Scientist: How does a small helical binder hold on to a surface crowded with arginine and lysine, where charged tips sit beside scattered nonpolar patches? That is the problem at this site on large ribosomal subunit protein eL31 from Thermoprotei.

The target sequence is: MKGNELEEVINLRKVYSSRKTSRAARAIRYIKDYIRRRFHTEEIKIDDSVNKLIWSRGIEKPPRKLRVKIIAEEMKEIKTKSGEVRKHPTKVKVELPKVEKVENKNKKEKGKEE

The starting minibinder is: MLTKEEIIDIMYDIIDYIPYLKYVLLELFDEAEEKGNDATAAKIDSMEDTLDDMLDIAFNIRDELEAEQ

The two are predicted to dock like this:
Amino acid sequence: MKGNELEEVINLRKVYSSRKTSRAARAIRYIKDYIRRRFHTEEIKIDDSVNKLIWSRGIEKPPRKLRVKIIAEEMKEIKTKSGEVRKHPTKVKVELPKVEKVENKNKKEKGKEE
Amino acid sequence: MLTKEEIIDIMYDIIDYIPYLKYVLLELFDEAEEKGNDATAAKIDSMEDTLDDMLDIAFNIRDELEAEQ
Repeated sequence: MKGNELEEVINLRKVYSSRKTSRAARAIRYIKDYIRRRFHTEEIKIDDSVNKLIWSRGIEKPPRKLRVKIIAEEMKEIKTKSGEVRKHPTKVKVELPKVEKVENKNKKEKGKEE
Repeated sequence: MLTKEEIIDIMYDIIDYIPYLKYVLLELFDEAEEKGNDATAAKIDSMEDTLDDMLDIAFNIRDELEAEQ
């Protein structure tokens, strides 16, 4: 992990193959599973802002693509067998990126009205 | 040839690089949607799905090789 923060897009389209009534909950689980595999960490905190966004259109319609900021709240150094030292995140927080102050995501919704 | 450790290191590099490509594809996807170019947007979605499949494979290779150590 380069530094302690990064921004990524998570593809949530696969949760739409699930039952409509479980899609939002599966989206949260998918995000946690992705982070666990991505960074080898078991302590994953999903910020309330991400939860609210995923549930904002109801249980059946989580966003298909989610832009997130991933923050390593704790790291430790691990020495590999080759002698290299790697920084390993032990606690990770997932939140919405802060670049969207005034604009909001309403643009995509209104663009589809035309 | 490449050692097990070298292959693992390469997998970590791939795992870091694929999310960057997906981020770039998201910008192209947004542009295609704004222009109403649904065919291009669908192709970009297909590229993203392929990158996710590659990422899963890289995860598997890394995890399997690490378990052998």

Colleague: All structures and binding effects here are predictions from evaluating computer-modelled interfaces, not measurements. Each variant is compared with its parent, the best design so far.

Scientist: What does Phe59Gly do in the binder's second helix?

Colleague: It is predicted to impair binding severely. The phenylalanine ring lies against target Arg37 and Arg38, and with glycine the binder cannot be placed reliably. Losing that broad surface probably matters, and glycine may also loosen the helix.

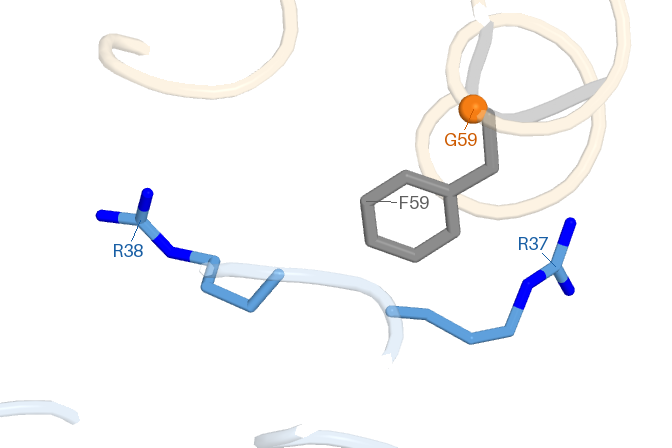
Phe59Gly overlaid on the parent's pose, with the old side chain gray, the new residue orange, and target Arg37 and Arg38 blue. Here and below, any dashes link polar atoms that lie close in one sampled model; the discussion ignores those that don't recur across predictions.

Scientist: And Arg62Lys, further along that helix?

Colleague: It underperforms in silico. Arginine hydrogen-bonds to the target's Arg37 backbone and His40, whereas lysine only grazes Arg37. Binder Tyr12 also loses target His40. Since the charge is unchanged, arginine's branched hydrogen-bonding head seems to be what counts.

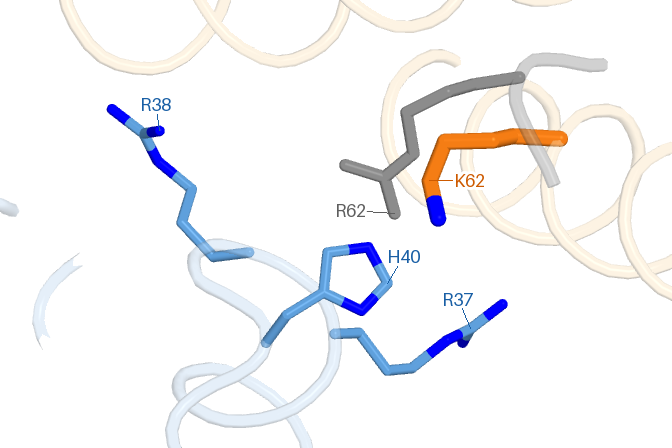
Arg62Lys with target Arg37, Arg38 and His40.

Scientist: What about Lys22Ile in the first helix?

Colleague: This is predicted to improve binding, and it becomes the parent. Isoleucine gives up lysine's hydrogen bond to the backbone of target Val9 but still rests against that valine, plausibly a better nonpolar match. Elsewhere, binder Asp45 and Glu48 gain contacts with target Lys65, while Asp45 releases target Arg13.

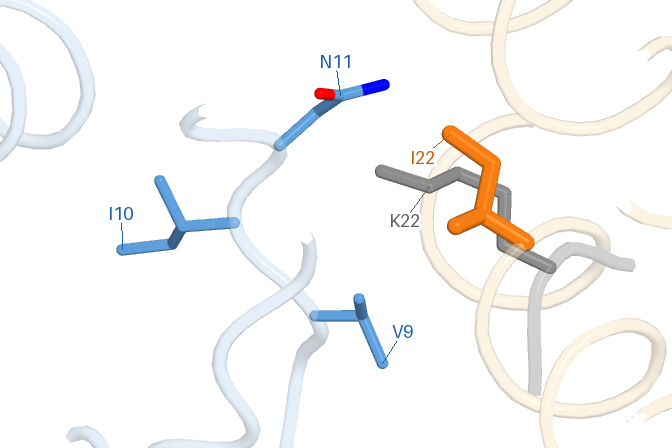
Lys22Ile with target Val9, Ile10 and Asn11.

Scientist: How do Tyr23Ala and Asp49Ser, one on each helix, fare together?

Colleague: They underperform badly in silico. Alanine keeps target Val9 but loses tyrosine's contacts with Glu7 and Glu8. Serine loses aspartate's hydrogen bond to target Asn11 and salt bridges to Arg13 and Lys65. The whole binder shifts, and neither mutation can be blamed alone.

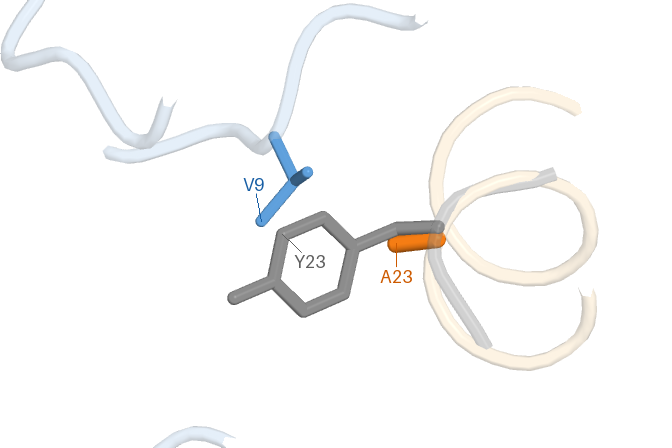
Tyr23Ala beside target Val9, with the parent overlaid on the new pose.

Scientist: And Tyr17Ile in the first helix with Ile44Leu in the second?

Colleague: Predicted binding is essentially unchanged, so the parent stays. Neither position makes lasting contact with the target, before or after.

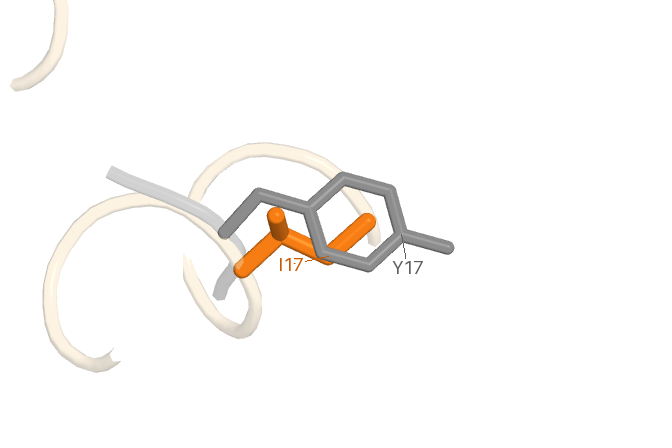
Tyr17Ile, with no target residue near enough to draw.

Scientist: What happens with Pro19Lys in the first helix?

Colleague: The mutation is predicted to impair binding. Proline nestles against target Glu8 and Arg38. Lysine keeps these and adds hydrogen bonds to target Tyr34 and the Val9 backbone, but binder Arg62 loses its bond to target His40. A longer side chain may disturb the surrounding fit.

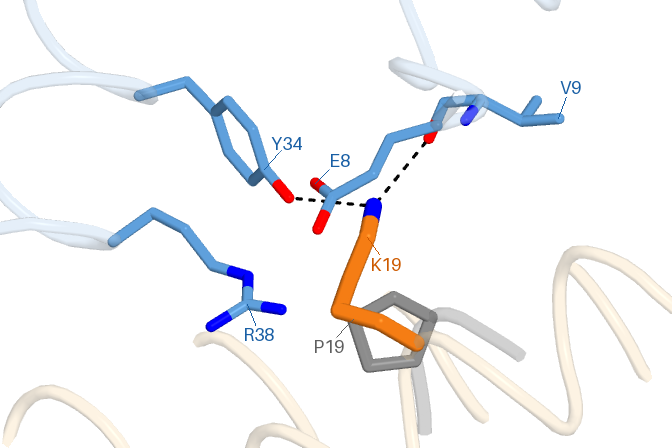
Pro19Lys with target Glu8, Val9, Tyr34 and Arg38.

Scientist: What about Asp9Asn with Leu26Phe, both in that helix?

Colleague: The pair outperforms the parent in silico, and both are carried forward. Phenylalanine keeps leucine's contacts with target Val9 and Arg67 and also reaches Lys65. Asparagine just brushes target Arg86, where the parent's aspartate has no stable contact. A ring lying along lysine's hydrocarbon stem could explain the gain, but the mutations are not separated.

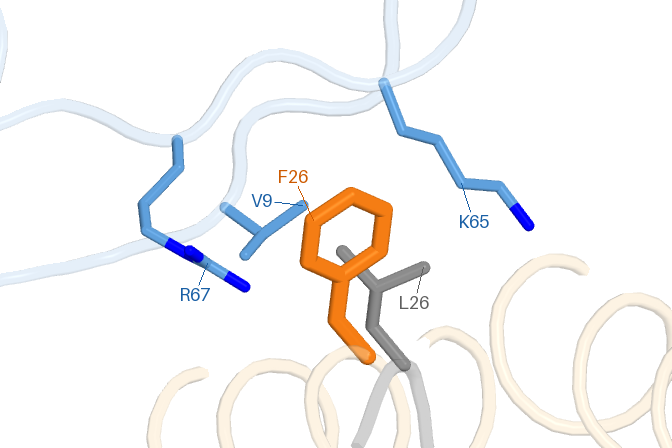
Leu26Phe with target Val9, Lys65 and Arg67.

Scientist: And Asn9Ser combined with Asp49Glu?

Colleague: Together they are predicted to impair binding. Serine loses the faint touch on target Arg86. Glutamate retains target Asn11 and Arg13 but drops the Lys65 salt bridge, and binder Asp45 and Glu48 also lose contacts with that lysine. The longer acid may fit this network poorly, though serine could contribute.

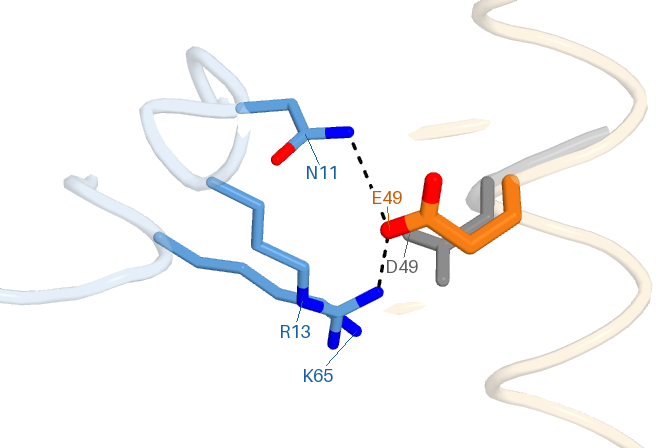
Asp49Glu with target Asn11, Arg13 and Lys65.

Scientist: What does Tyr23Val do?

Colleague: It outperforms in silico and becomes the parent. Tyrosine hydrogen-bonds to target Glu7 and lies against Glu7, Glu8 and Arg67, while valine meets only Glu8. Binder Asp30 also loses its salt bridge to target Arg67. These contacts do not explain the gain.

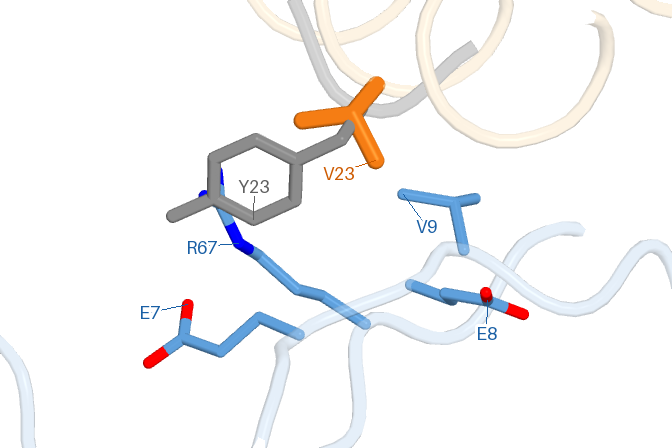
Tyr23Val with target Glu7, Glu8, Val9 and Arg67.

Scientist: And Val23Leu at the same position?

Colleague: It comes out about level in silico, so valine stays. Leucine touches target Glu7 and Arg67 in place of Glu8, suggesting room for either aliphatic side chain.

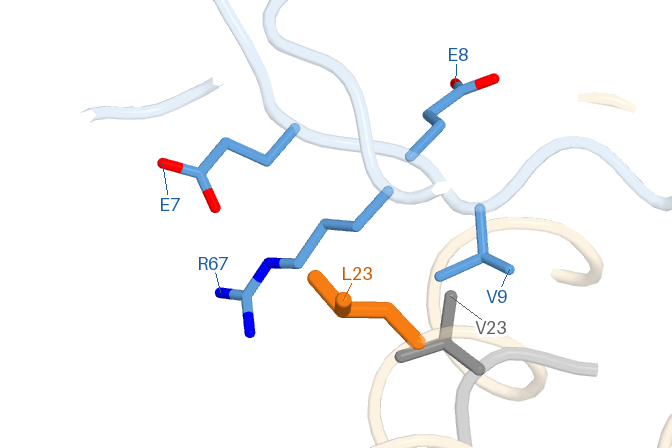
Val23Leu with target Glu7, Glu8, Val9 and Arg67.

Scientist: How does Leu55Ser in the second helix fare?

Colleague: It is predicted to impair binding greatly. Leucine only skims target Tyr34, and serine has no persistent contact. Binder Asp52 also loses its salt bridge to target Arg13. With so little direct contact at stake, leucine may instead support the binder's own packing.

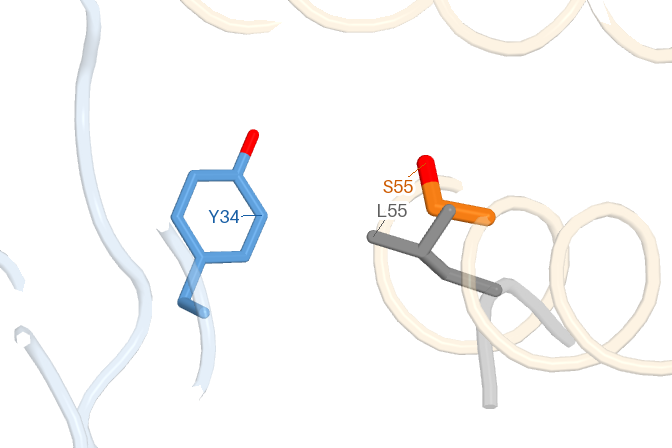
Leu55Ser with target Tyr34.

Scientist: What about Glu5Tyr plus Val23Tyr in the first helix?

Colleague: That variant underperforms in silico. Binder Tyr5 rests on target Lys81 and Ser82, where glutamate hardly reaches Lys81, and binder Tyr23 regains target Glu7 and Arg67. The earlier comparison of valine and tyrosine points to position 23 as a likely cost, leaving the effect of Tyr5 uncertain.

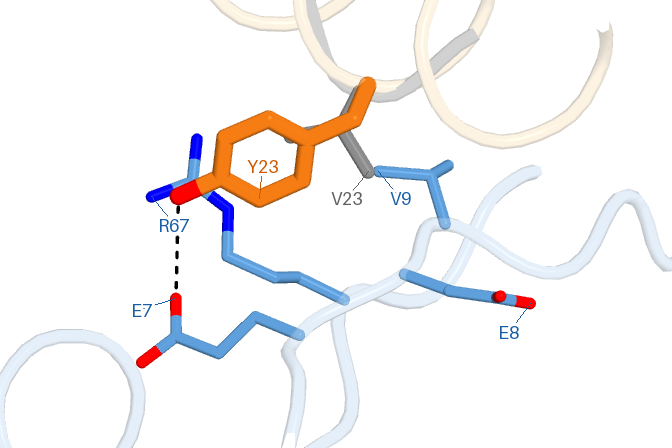
Val23Tyr near target Glu7, Glu8, Val9 and Arg67, with the parent overlaid on the new pose.

Scientist: And Asn60Asp in the second helix?

Colleague: There is no appreciable predicted change, and the parent stays. A hydrogen bond to target Arg37 becomes a salt bridge. Binder Asp56 already pairs with that arginine, so another acid may add little.

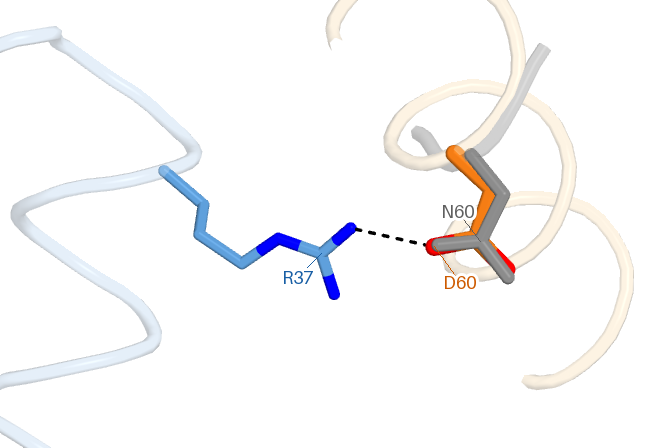
Asn60Asp with target Arg37.

Scientist: What does Phe26Pro do in the first helix?

Colleague: It underperforms by a wide margin in silico. Proline keeps target Val9 but loses Lys65, and binder Asp45 and Asp49 lose bonds to that lysine too. Besides removing the aromatic ring, proline lacks a backbone amide hydrogen and may distort the helix.

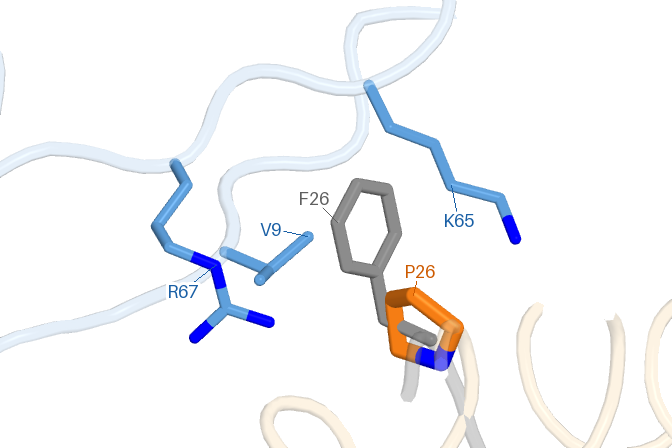
Phe26Pro with target Val9, Lys65 and Arg67.

Scientist: And Leu55Met in the second helix?

Colleague: Methionine is predicted to impair binding, although it makes fuller contact with target Tyr34 than leucine does. Taken with serine, this suggests the position prefers leucine's branched shape as well as its nonpolar character.

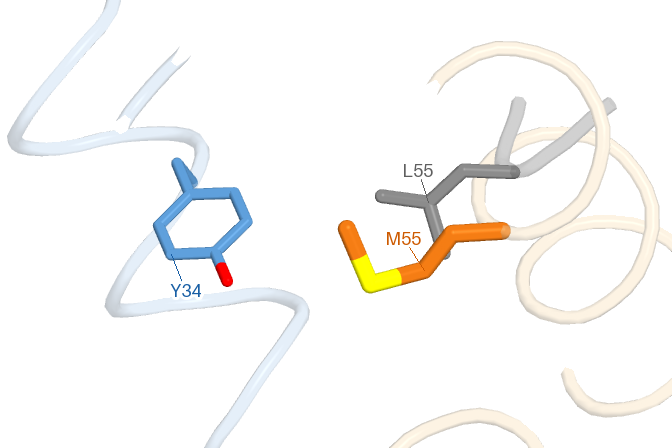
Leu55Met with target Tyr34.

Scientist: What about Asp63Arg, near that helix's end?

Colleague: In silico, it underperforms. Aspartate lightly touches target Arg37, arginine finds no regular partner, and binder Tyr12 loses its hydrogen bond to target His40. A positive charge near the target's arginine is plausibly repelled.

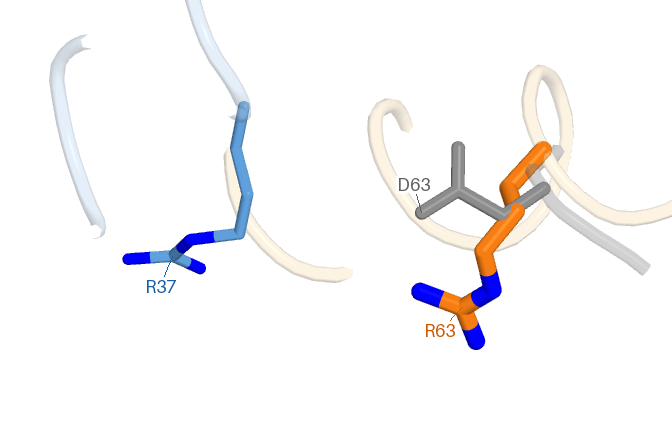
Asp63Arg with target Arg37.

Scientist: How does Pro19Trp fare in the first helix?

Colleague: It is predicted to impair binding sharply. Where proline fits against target Glu8 and Arg38, tryptophan yields no trustworthy arrangement of the complex. As with lysine, limited space is a reasonable inference.

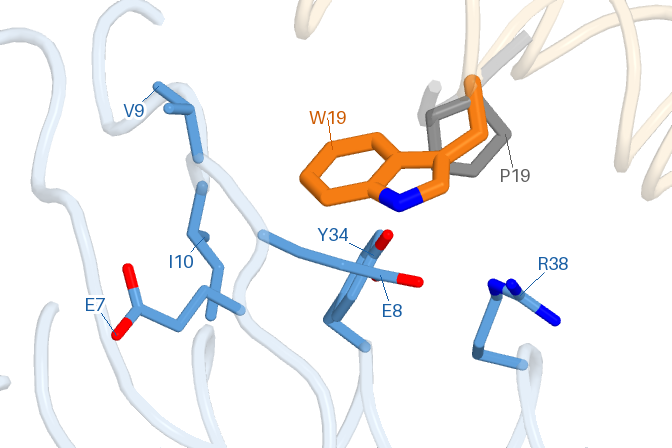
Pro19Trp overlaid on the parent's pose, near target Glu8, Val9, Tyr34 and Arg38.

Scientist: And Asp56Glu in the second helix?

Colleague: The variant roughly ties in silico, so aspartate stays. Aspartate bridges target Lys14 and Arg37, while glutamate pairs only with Arg37. Keeping that charge pair may be enough.

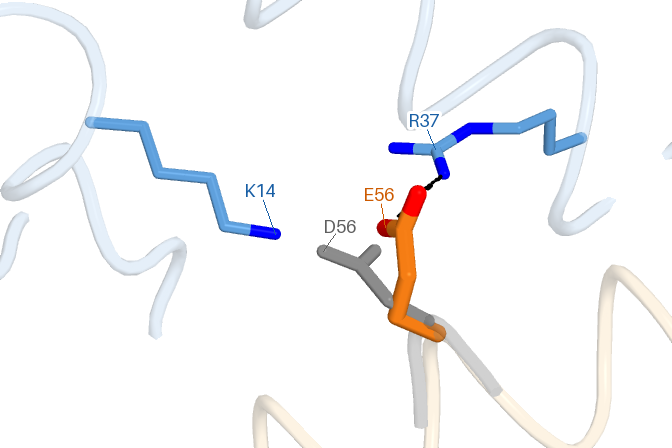
Asp56Glu with target Lys14 and Arg37.

Scientist: What happens with Ile15Glu in the first helix?

Colleague: It is predicted to impair binding. Both side chains merely graze target Arg38, and glutamate forms no salt bridge there. The contacts leave the loss unexplained, though a charge could disturb the binder's nonpolar packing.

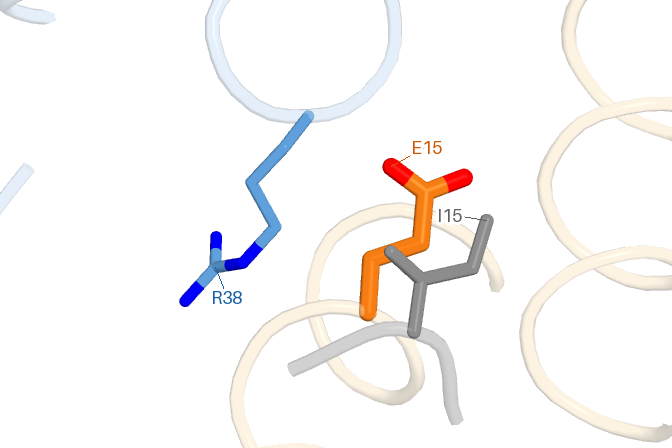
Ile15Glu with target Arg38.

Scientist: Which design comes out best overall?

Colleague: The one carrying Asp9Asn, Lys22Ile, Tyr23Val and Leu26Phe. It far outperforms the starting design in silico, and its interface is modelled with confidence.

Its sequence is: MLTKEEIINIMYDIIDYIPYLIVVLFELFDEAEEKGNDATAAKIDSMEDTLDDMLDIAFNIRDELEAEQ

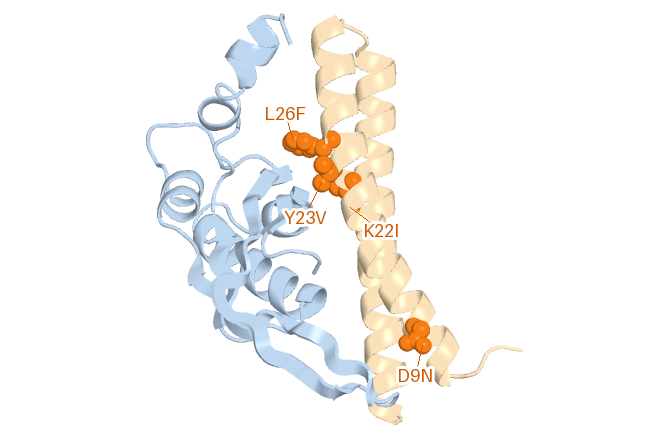
The final complex, with the target pale blue, the binder pale orange, and side chains that differ from the start as orange spheres.

Scientist: So what does this target want from a binder?

Colleague: The predictions favor nonpolar side chains against the target's strands: binder Ile22 on target Val9, valine or leucine at binder position 23, and binder Phe26 spanning target Val9 and Lys65, though its gain comes paired with Asp9Asn. Beside them, compact Pro19 is preferred to the larger residues tried.

Against the target's Arg37, Arg38 and His40, they favor the binder's aromatic Phe59 and hydrogen-bonding Arg62. Binder Asp45, Glu48, Asp49, Asp52, Asp53 and Asp56 supply an acidic face for target Arg13, Lys14, Arg37 and Lys65. Position 56 accepts either acid, while position 49 seems to prefer aspartate, judging only from paired mutations.

They disfavor bulk at binder position 19, proline at 26, glycine at 59, lysine at 62 and arginine at 63. They also favor keeping the binder's Ile15 and Leu55, whose replacement is predicted to impair binding even though both scarcely reach the target.